An exposed tyrosine on a helix of the UPF0342 protein D5R97_06365, from Bacillota, is the landmark of this site: side chains from the fourth and fifth helices of a 93-residue minibinder gather around it. All structures and binding effects here are model predictions, and experiments could show something different.

Target sequence: MTKAKCLLKGWNKKQKPREGNCMNVYDQAHALAKSIKESDEYKQYQEAKKKLEEEEKAKEMLMEFRKFQYDVQMEQIASESKEVDREKADKLKKMYETINMNTIIKDYLAAEYRFGKMVADVSKILGDAIGLEEFEELTGTREPHENS

Starting binder: SESIRRYLKELSEKAKEKGKEEKFSELKHLIFFLAFVLSPEQLEEVIEAIAENFDDPEALAEVFRKIADESPLPSLVFSLPPKIYKVIRKIKN

Structure prediction before any mutation:
């Protein structure tokens, strides 16, 4: 598909429309993927993830915290209340304090946040470049990959 | 899928009707970001869950949690589907 899209850019198959102009989106995408894998964020996250996977008790604690946090969050969103039930808020605080005392969990959450932020920043850069607002509003019919 | 495309089109039209085009723009960016970290099948499951269980937050929480647990970035994916749900609620209000 990728090479076919390059060749199909021009309606003349003998003319390679991306030859010479391709510094080339796909080469740059591969370079980006390589840079992500070589980043401190990725490496620190993979290391922290491995340590967490080796500690079953820590992993269970994190999963219990996430489940409760998630249930409270969804309940609050659905009720449109800005206020969390006092009992649930106290339990969340207690669980969070316990989580922060476990350095394996704490390091994992910090590493995941840092890597997640990098992923989010990359996604925003790509989304802005694609022009999600402009492209769909202006053209309505063009495929993003065929017309850029 | 076709049902998801129709659902999003309906939301876009409702956002225009209520002067909430900025909220629909926010929704598109959140969906794009989620698509960056989820498979197409998982993304479809999130959107379908929201459309089918809009008034059942307990059912939504279960679907969202399962998808987050199966993802390569659980904490990140954990936060996105609830944000999408919240934005859709604001568009509909």
């Amino acid at each position: 598909m990728t090479k076919a899209k390059c060749l199909l850019k021009g309606w003349n198959k003998k003319q390679k429309p991306r030859e010479g102009n391709c510094m080339n989106v796909y080469d740059q995408a591969h370079a980006l993927a390589k840079s992500i894998k070589e980043s401190d964020e990725y490496k620190q996250y993979q290391e922290a993830k491995k340590k967490l996977e080796e500690e079953e008790k820590a992993k269970e604690m994190l999963m219990e915290f996430r489940k409760f946090q998630y249930d409270v969050q969804m309940e609050q969103i659905a009720s449109e209340s800005k206020e969390v039930d006092r009992e649930k808020a106290d339990k969340l605080k207690k669980m969070y304090e316990t989580i922060n005392m476990n350095t394996i969990i704490k390091d994992y959450l910090a590493a995941e946040y840092r890597f997640g932020k990098m992923v989010a920043d990359v996604s925003k850069i790509l989304g802005d470049a694609i022009g999600l607002e402009e492209f769909e509003e202006l053209t309505g019919t063009r495929e993003p990959h065929e017309n850029s | 899928s076709e049902s998801i495309r129709r659902y999003l089109k309906e939301l876009s039209e409702k956002a225009k009707e209520k002067g909430k085009e900025e909220k629909f723009s926010e929704l598109k960016h959140l969906i794009f970001f989620l698509a960056f970290v989820l498979s197409p099948e998982q993304l479809e499951e999130v959107i379908e869950a929201i459309a089918e269980n809009f008034d059942d937050p307990e059912a939504l929480a279960e679907v969202f949690r399962k998808i987050a647990d199966e993802s390569p970035l659980p904490s990140l994916v954990f936060s996105l589907p609830p944000k999408i749900y919240k934005v859709i609620r604001k568009i509909k209000n």

That tyrosine is target Tyr70, which forms a hydrophobic patch with Met74 and Ile77. Elsewhere, the binder's second helix lies along target Val119 to Leu132, and the loop before its fifth helix meets target Tyr45. Each candidate is built on the best design so far, the current lead, and compared with it. Mutations are always in the binder.

## Candidate 1

Leu76 to Ser, Phe78 to Trp and Tyr85 to Val give a large predicted loss. The original residues touch target Gly116, Arg66/Tyr70 and Met74/Ile77, respectively. The mutant cannot be placed reliably, so disrupted packing along the fifth helix is only an inference.

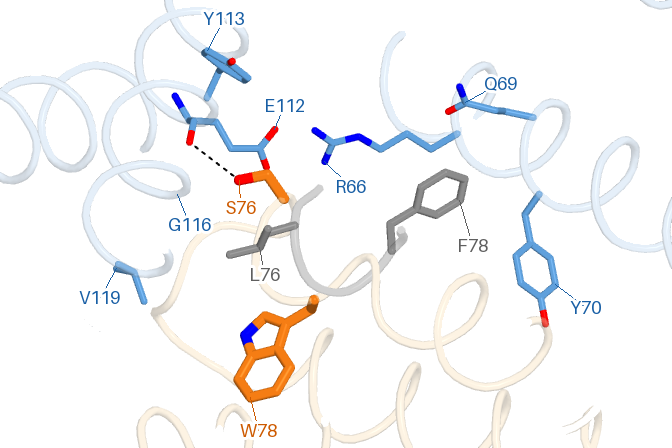
Leu76 to Ser and Phe78 to Trp near target Arg66, Tyr70 and Gly116, with old side chains gray, new ones orange and target residues blue. Throughout, dashed lines are the polar contacts of just the one model drawn; some don't hold up in repeat predictions, and the text doesn't count them.

## Candidate 2

With Ser12 to Arg, Ile31 to Ala and Lys86 to Arg, computed binding goes up. Ser12 has no lasting partner, whereas Arg12 forms a salt bridge with target Glu136 and rests against target Arg142 despite their like charges. Position 31 stays off the interface, and position 86 keeps touching target Ile77. The new bridge may help, though it is not tested alone. This becomes the current lead.

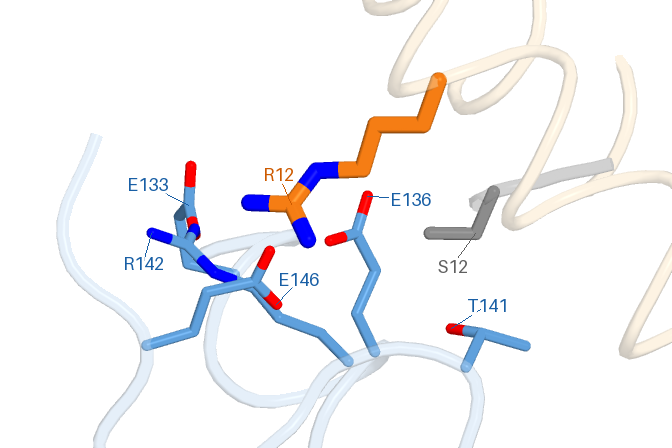
Ser12 to Arg beside target Glu136 and Arg142.

## Candidate 3

Arg12 to Phe, Pro74 to Lys and Arg86 to Pro are expected to reduce affinity sharply. No dependable complex emerges. Possible causes include removing the charge that pairs with target Glu136, putting lysine near target Arg66, and distorting the fifth helix with an internal proline.

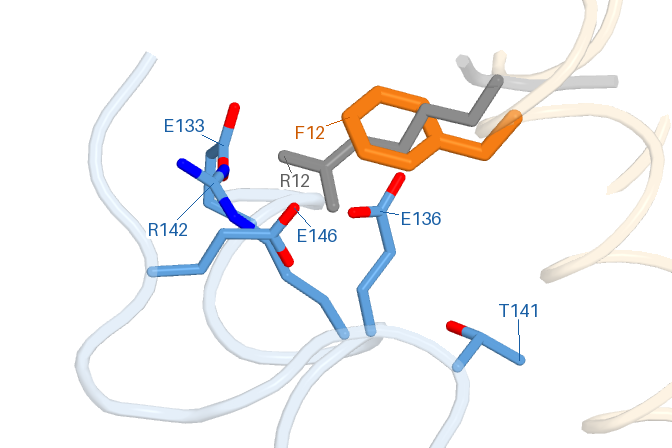
Arg12 to Phe, laid onto the earlier pose, near target Glu136 and Arg142.

## Candidate 4

Computed binding goes down with Ala61 to Ser, Ser75 to Gly and Phe78 to Arg. Ser61 still touches target Tyr70, but Gly75 loses the side-chain hydrogen bond to target Glu112, keeping only the backbone one. Arg78 gives up the ring's contacts with target Lys67 and Tyr70 and brings positive charge beside target Arg66. Either of the latter changes could hurt.

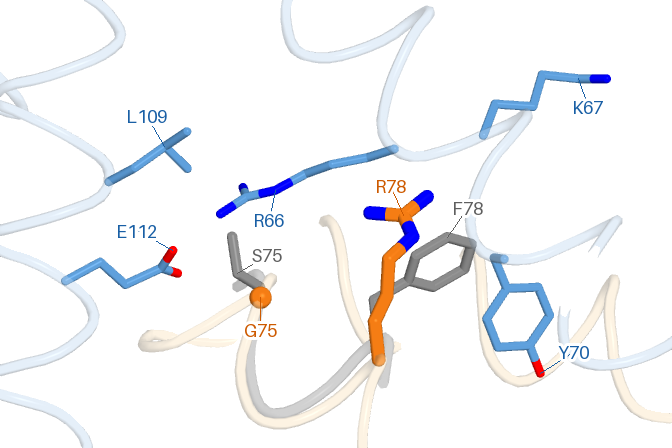
Phe78 to Arg and Ser75 to Gly with target Arg66, Tyr70 and Glu112.

## Candidate 5

Lys28 to Leu leaves predicted binding about the same. Leucine keeps the contact with target Leu132 but drops the salt bridge to target Glu136. Binder Phe32 and Ala35 pick up target Phe135, which may compensate. The mutation is not kept.

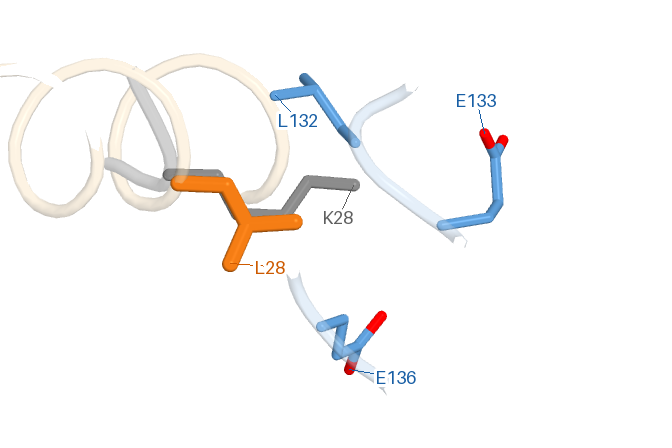
Lys28 to Leu near target Leu132, Glu133 and Glu136.

## Candidate 6

Lys28 to Arg, His29 to Lys and Pro82 to Val make little difference to computed binding. The binder shifts, and the bridge to target Glu136 passes from position 28 to Lys29, while His29's hydrogen bond to target Asp128 disappears. Val82 retains target Gln73 and Met74 but loses Tyr70, and binder Leu60 and Phe64 reach target Met74. These trades seem to cancel, and the current lead stays.

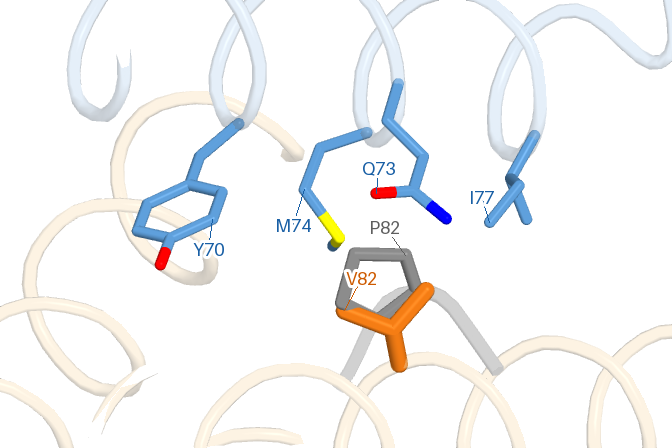
Pro82 to Val with target Tyr70, Gln73 and Met74.

## Candidate 7

Phe78 to Tyr brings a predicted gain. Both rings lie against target Arg66, Lys67 and Tyr70, so the contacts do not explain it. Plausibly, the hydroxyl suits these charged surroundings while the ring preserves the packing. Tyr78 is carried forward.

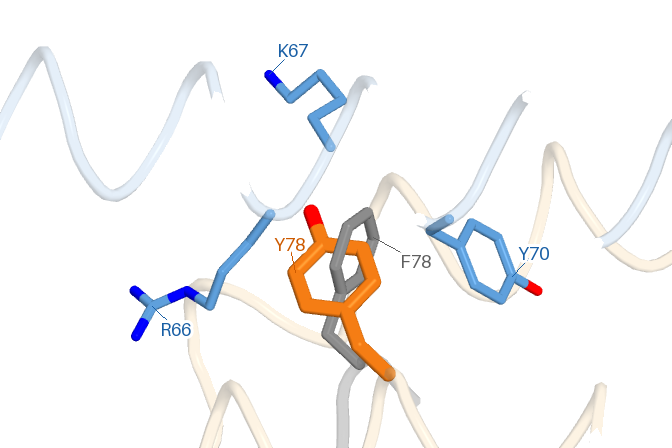
Phe78 to Tyr beside target Arg66, Lys67 and Tyr70.

## Candidate 8

Ala61 to Asp, Pro74 to Asp and Pro82 to Tyr are expected to reduce affinity. In a shifted pose, the new residues hydrogen-bond to target Tyr70, Tyr45/Tyr108 and Gln76, respectively. However, Asp74 leaves target Arg66 and sits near negatively charged Glu112, and position 82 loses target Tyr70. The added bonds apparently fail to offset repulsion and altered packing.

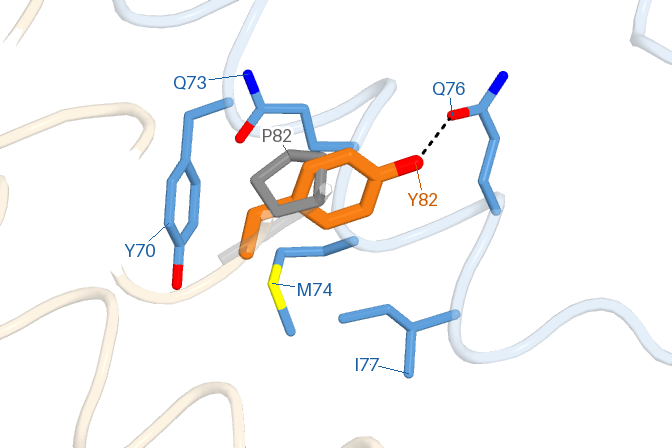
Pro82 to Tyr among target Tyr70, Gln73, Gln76 and Ile77.

## Candidate 9

With Leu73 to Glu, Leu76 to Phe and Arg89 to Val, computed binding goes down steeply. Leu73 nestles among target Tyr45, Phe115, Gly116 and Val119, whereas Glu73 pairs with target Lys49 as the binder moves. Phe76 leans on target Glu112, which leucine only grazes, and Val89 loses arginine's hydrogen bond to the backbone of target Ile77. Vacating the hydrophobic patch is a likely contributor.

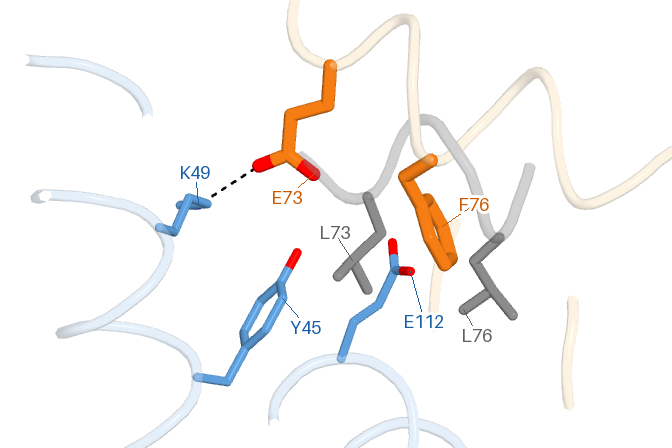
Leu73 to Glu and Leu76 to Phe near target Tyr45, Lys49 and Glu112, with the old binder laid onto the new pose.

## Candidate 10

Asp69 to Tyr produces a large predicted loss. Aspartate touches target Met63, while tyrosine finds no stable partner. That seems too little to explain the drop, but a small acidic residue may also suit the positive charges of nearby target Arg66 and Lys67.

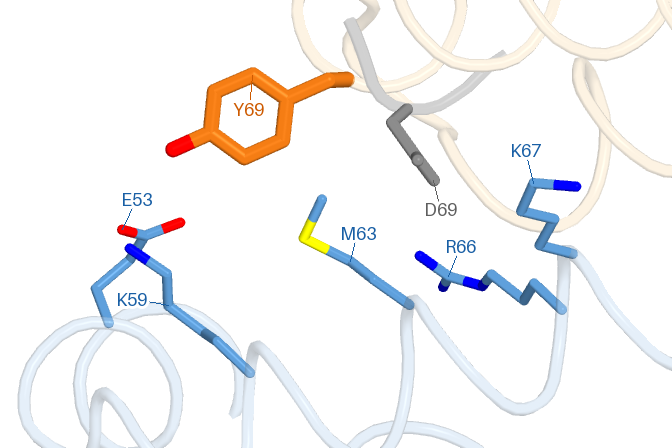
Asp69 to Tyr near target Met63, Arg66 and Lys67.

## Candidate 11

Ser25 to Lys, Phe33 to Gln and Tyr78 to Arg send computed binding down. Position 25 loses its hydrogen bond to target Glu133. Gln33 merely brushes target Ser123, where phenylalanine also covers Val119 and Ala120. Arg78 reaches target Tyr70 but again puts like charge beside Arg66, making it a recurring suspect.

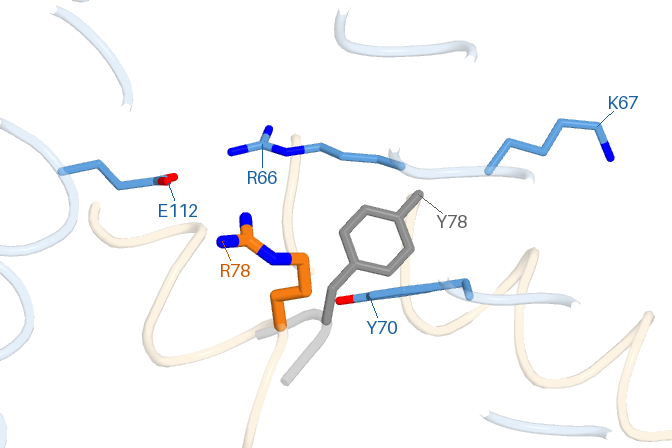
Tyr78 to Arg with target Arg66, Lys67 and Tyr70.

## Candidate 12

For His29 to Tyr, Pro57 to Val and Ala61 to Leu, the result is a predicted loss. Tyr29 keeps the hydrogen bond to target Asp128 but leaves Leu132, and Val57 loses proline's contact with target Ala78. Leu61 touches target Tyr70 and Met74 just as alanine does. The lost contacts may matter, though none is isolated.

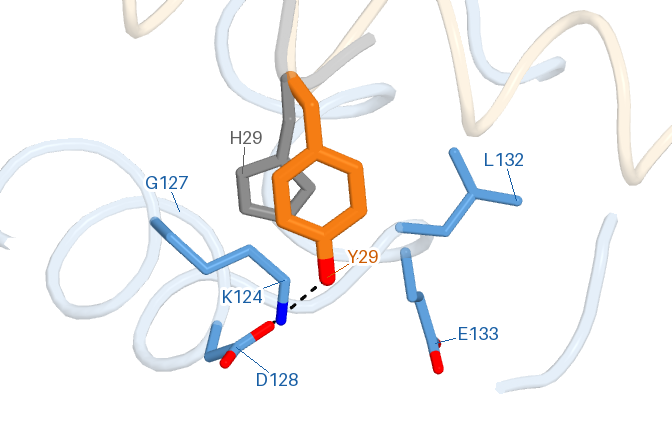
His29 to Tyr near target Lys124, Asp128 and Leu132.

## Candidate 13

Arg12 to Ala, Lys28 to Leu and Phe33 to Lys are expected to reduce affinity greatly. The binder repositions, losing Arg12's hydrogen bond to target Thr139, Lys28's salt bridge (by now to target Glu133) and most of the packing at position 33. Since Leu28 alone is neutral in an earlier lead, the other mutations or the combination probably matter more.

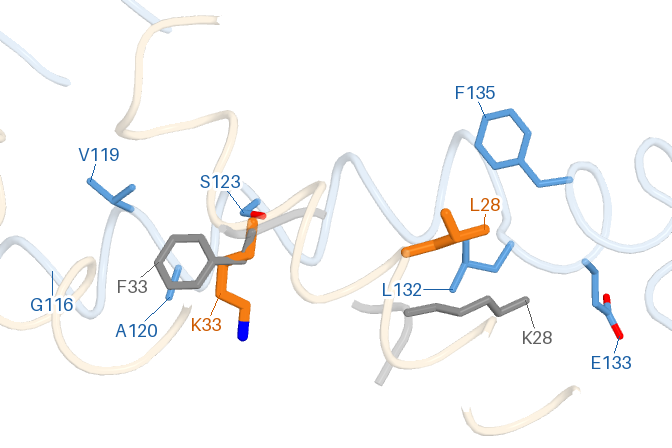
Lys28 to Leu and Phe33 to Lys with target Val119, Ser123, Glu133 and Phe135.

## Candidate 14

Changing Pro74 to Asn lowers computed binding. Asparagine keeps the contact with target Arg66 and adds hydrogen bonds to it and, through the backbone, to Glu112. Meanwhile, the backbone bond to target Tyr45 moves from binder Pro72 to Leu73. Proline's rigidity at the start of the helix may be worth more than the extra bonds.

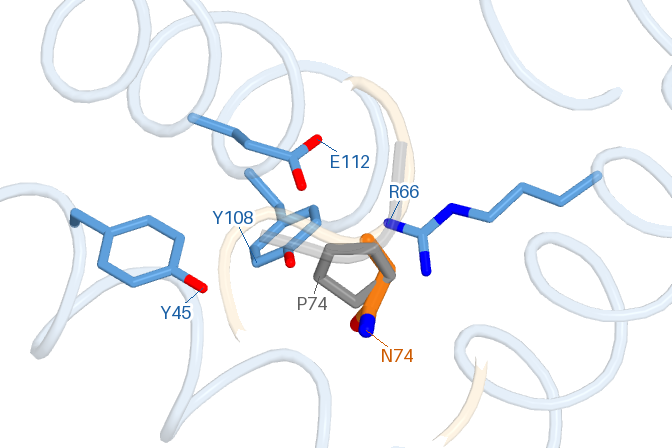
Pro74 to Asn among target Tyr45, Arg66, Tyr108 and Glu112.

## Candidate 15

Phe33 to Gln, Leu76 to Met and Leu80 to Ala are expected to enhance affinity. Leu76 only skims the target, while Met76 settles against target Gly116 and Val119. Gln33 keeps just target Ala120, and position 80 has no lasting contact either way. Flexible methionine may cover surface that Phe33 vacates, though no variant separates these effects. All three mutations are kept.

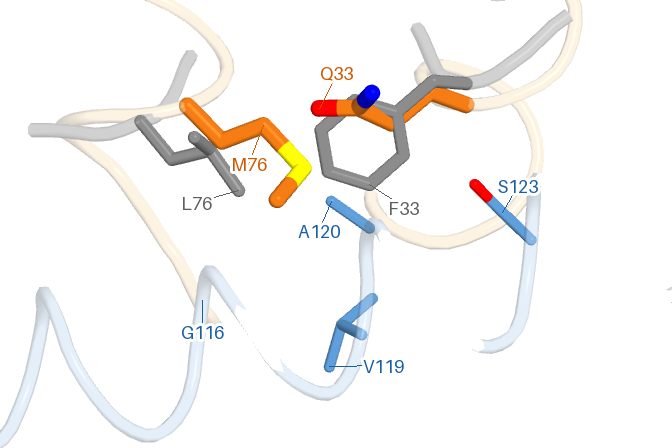
Phe33 to Gln and Leu76 to Met with target Gly116, Val119, Ala120 and Ser123.

## What the target wants

Candidate 15 is the overall best, a large predicted gain over the start. It carries Arg12, Ala31, Gln33, Met76, Tyr78, Ala80 and Arg86.

Final binder: SESIRRYLKELREKAKEKGKEEKFSELKHLAFQLAFVLSPEQLEEVIEAIAENFDDPEALAEVFRKIADESPLPSMVYSAPPKIYRVIRKIKN

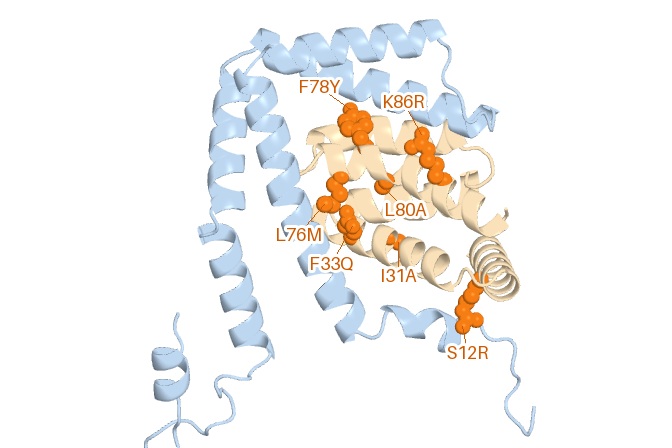
The final complex, with the target pale blue, the binder pale orange and side chains that differ from the start as orange spheres.

The predictions favor hydrophobic coverage of two target surfaces. Around target Tyr70, Met74 and Ile77, that means compact binder Ala61 and Pro82 with aromatic rings at 78 and 85, and tyrosine over phenylalanine at 78. Along target Phe115 to Leu132, the best design uses binder Leu73, Met76, Phe32 and Phe36, while position 33 can be polar in that combination.

Single mutations support a small acid at binder position 69 and proline at 74. Polar binder residues complete the modelled interface: Ser75 bonds to target Glu112, and Arg12, Ser25, Lys28 and His29 face the target's acidic Asp128, Glu133 and Glu136, with some freedom at 28 and 29.

The predictions disfavor tyrosine at binder position 69 and trading Pro74 for hydrogen bonds. Less certainly, since these come with other mutations, they argue against arginine at 78, charge at 73, removing the hydroxyl at 75 and proline at 86.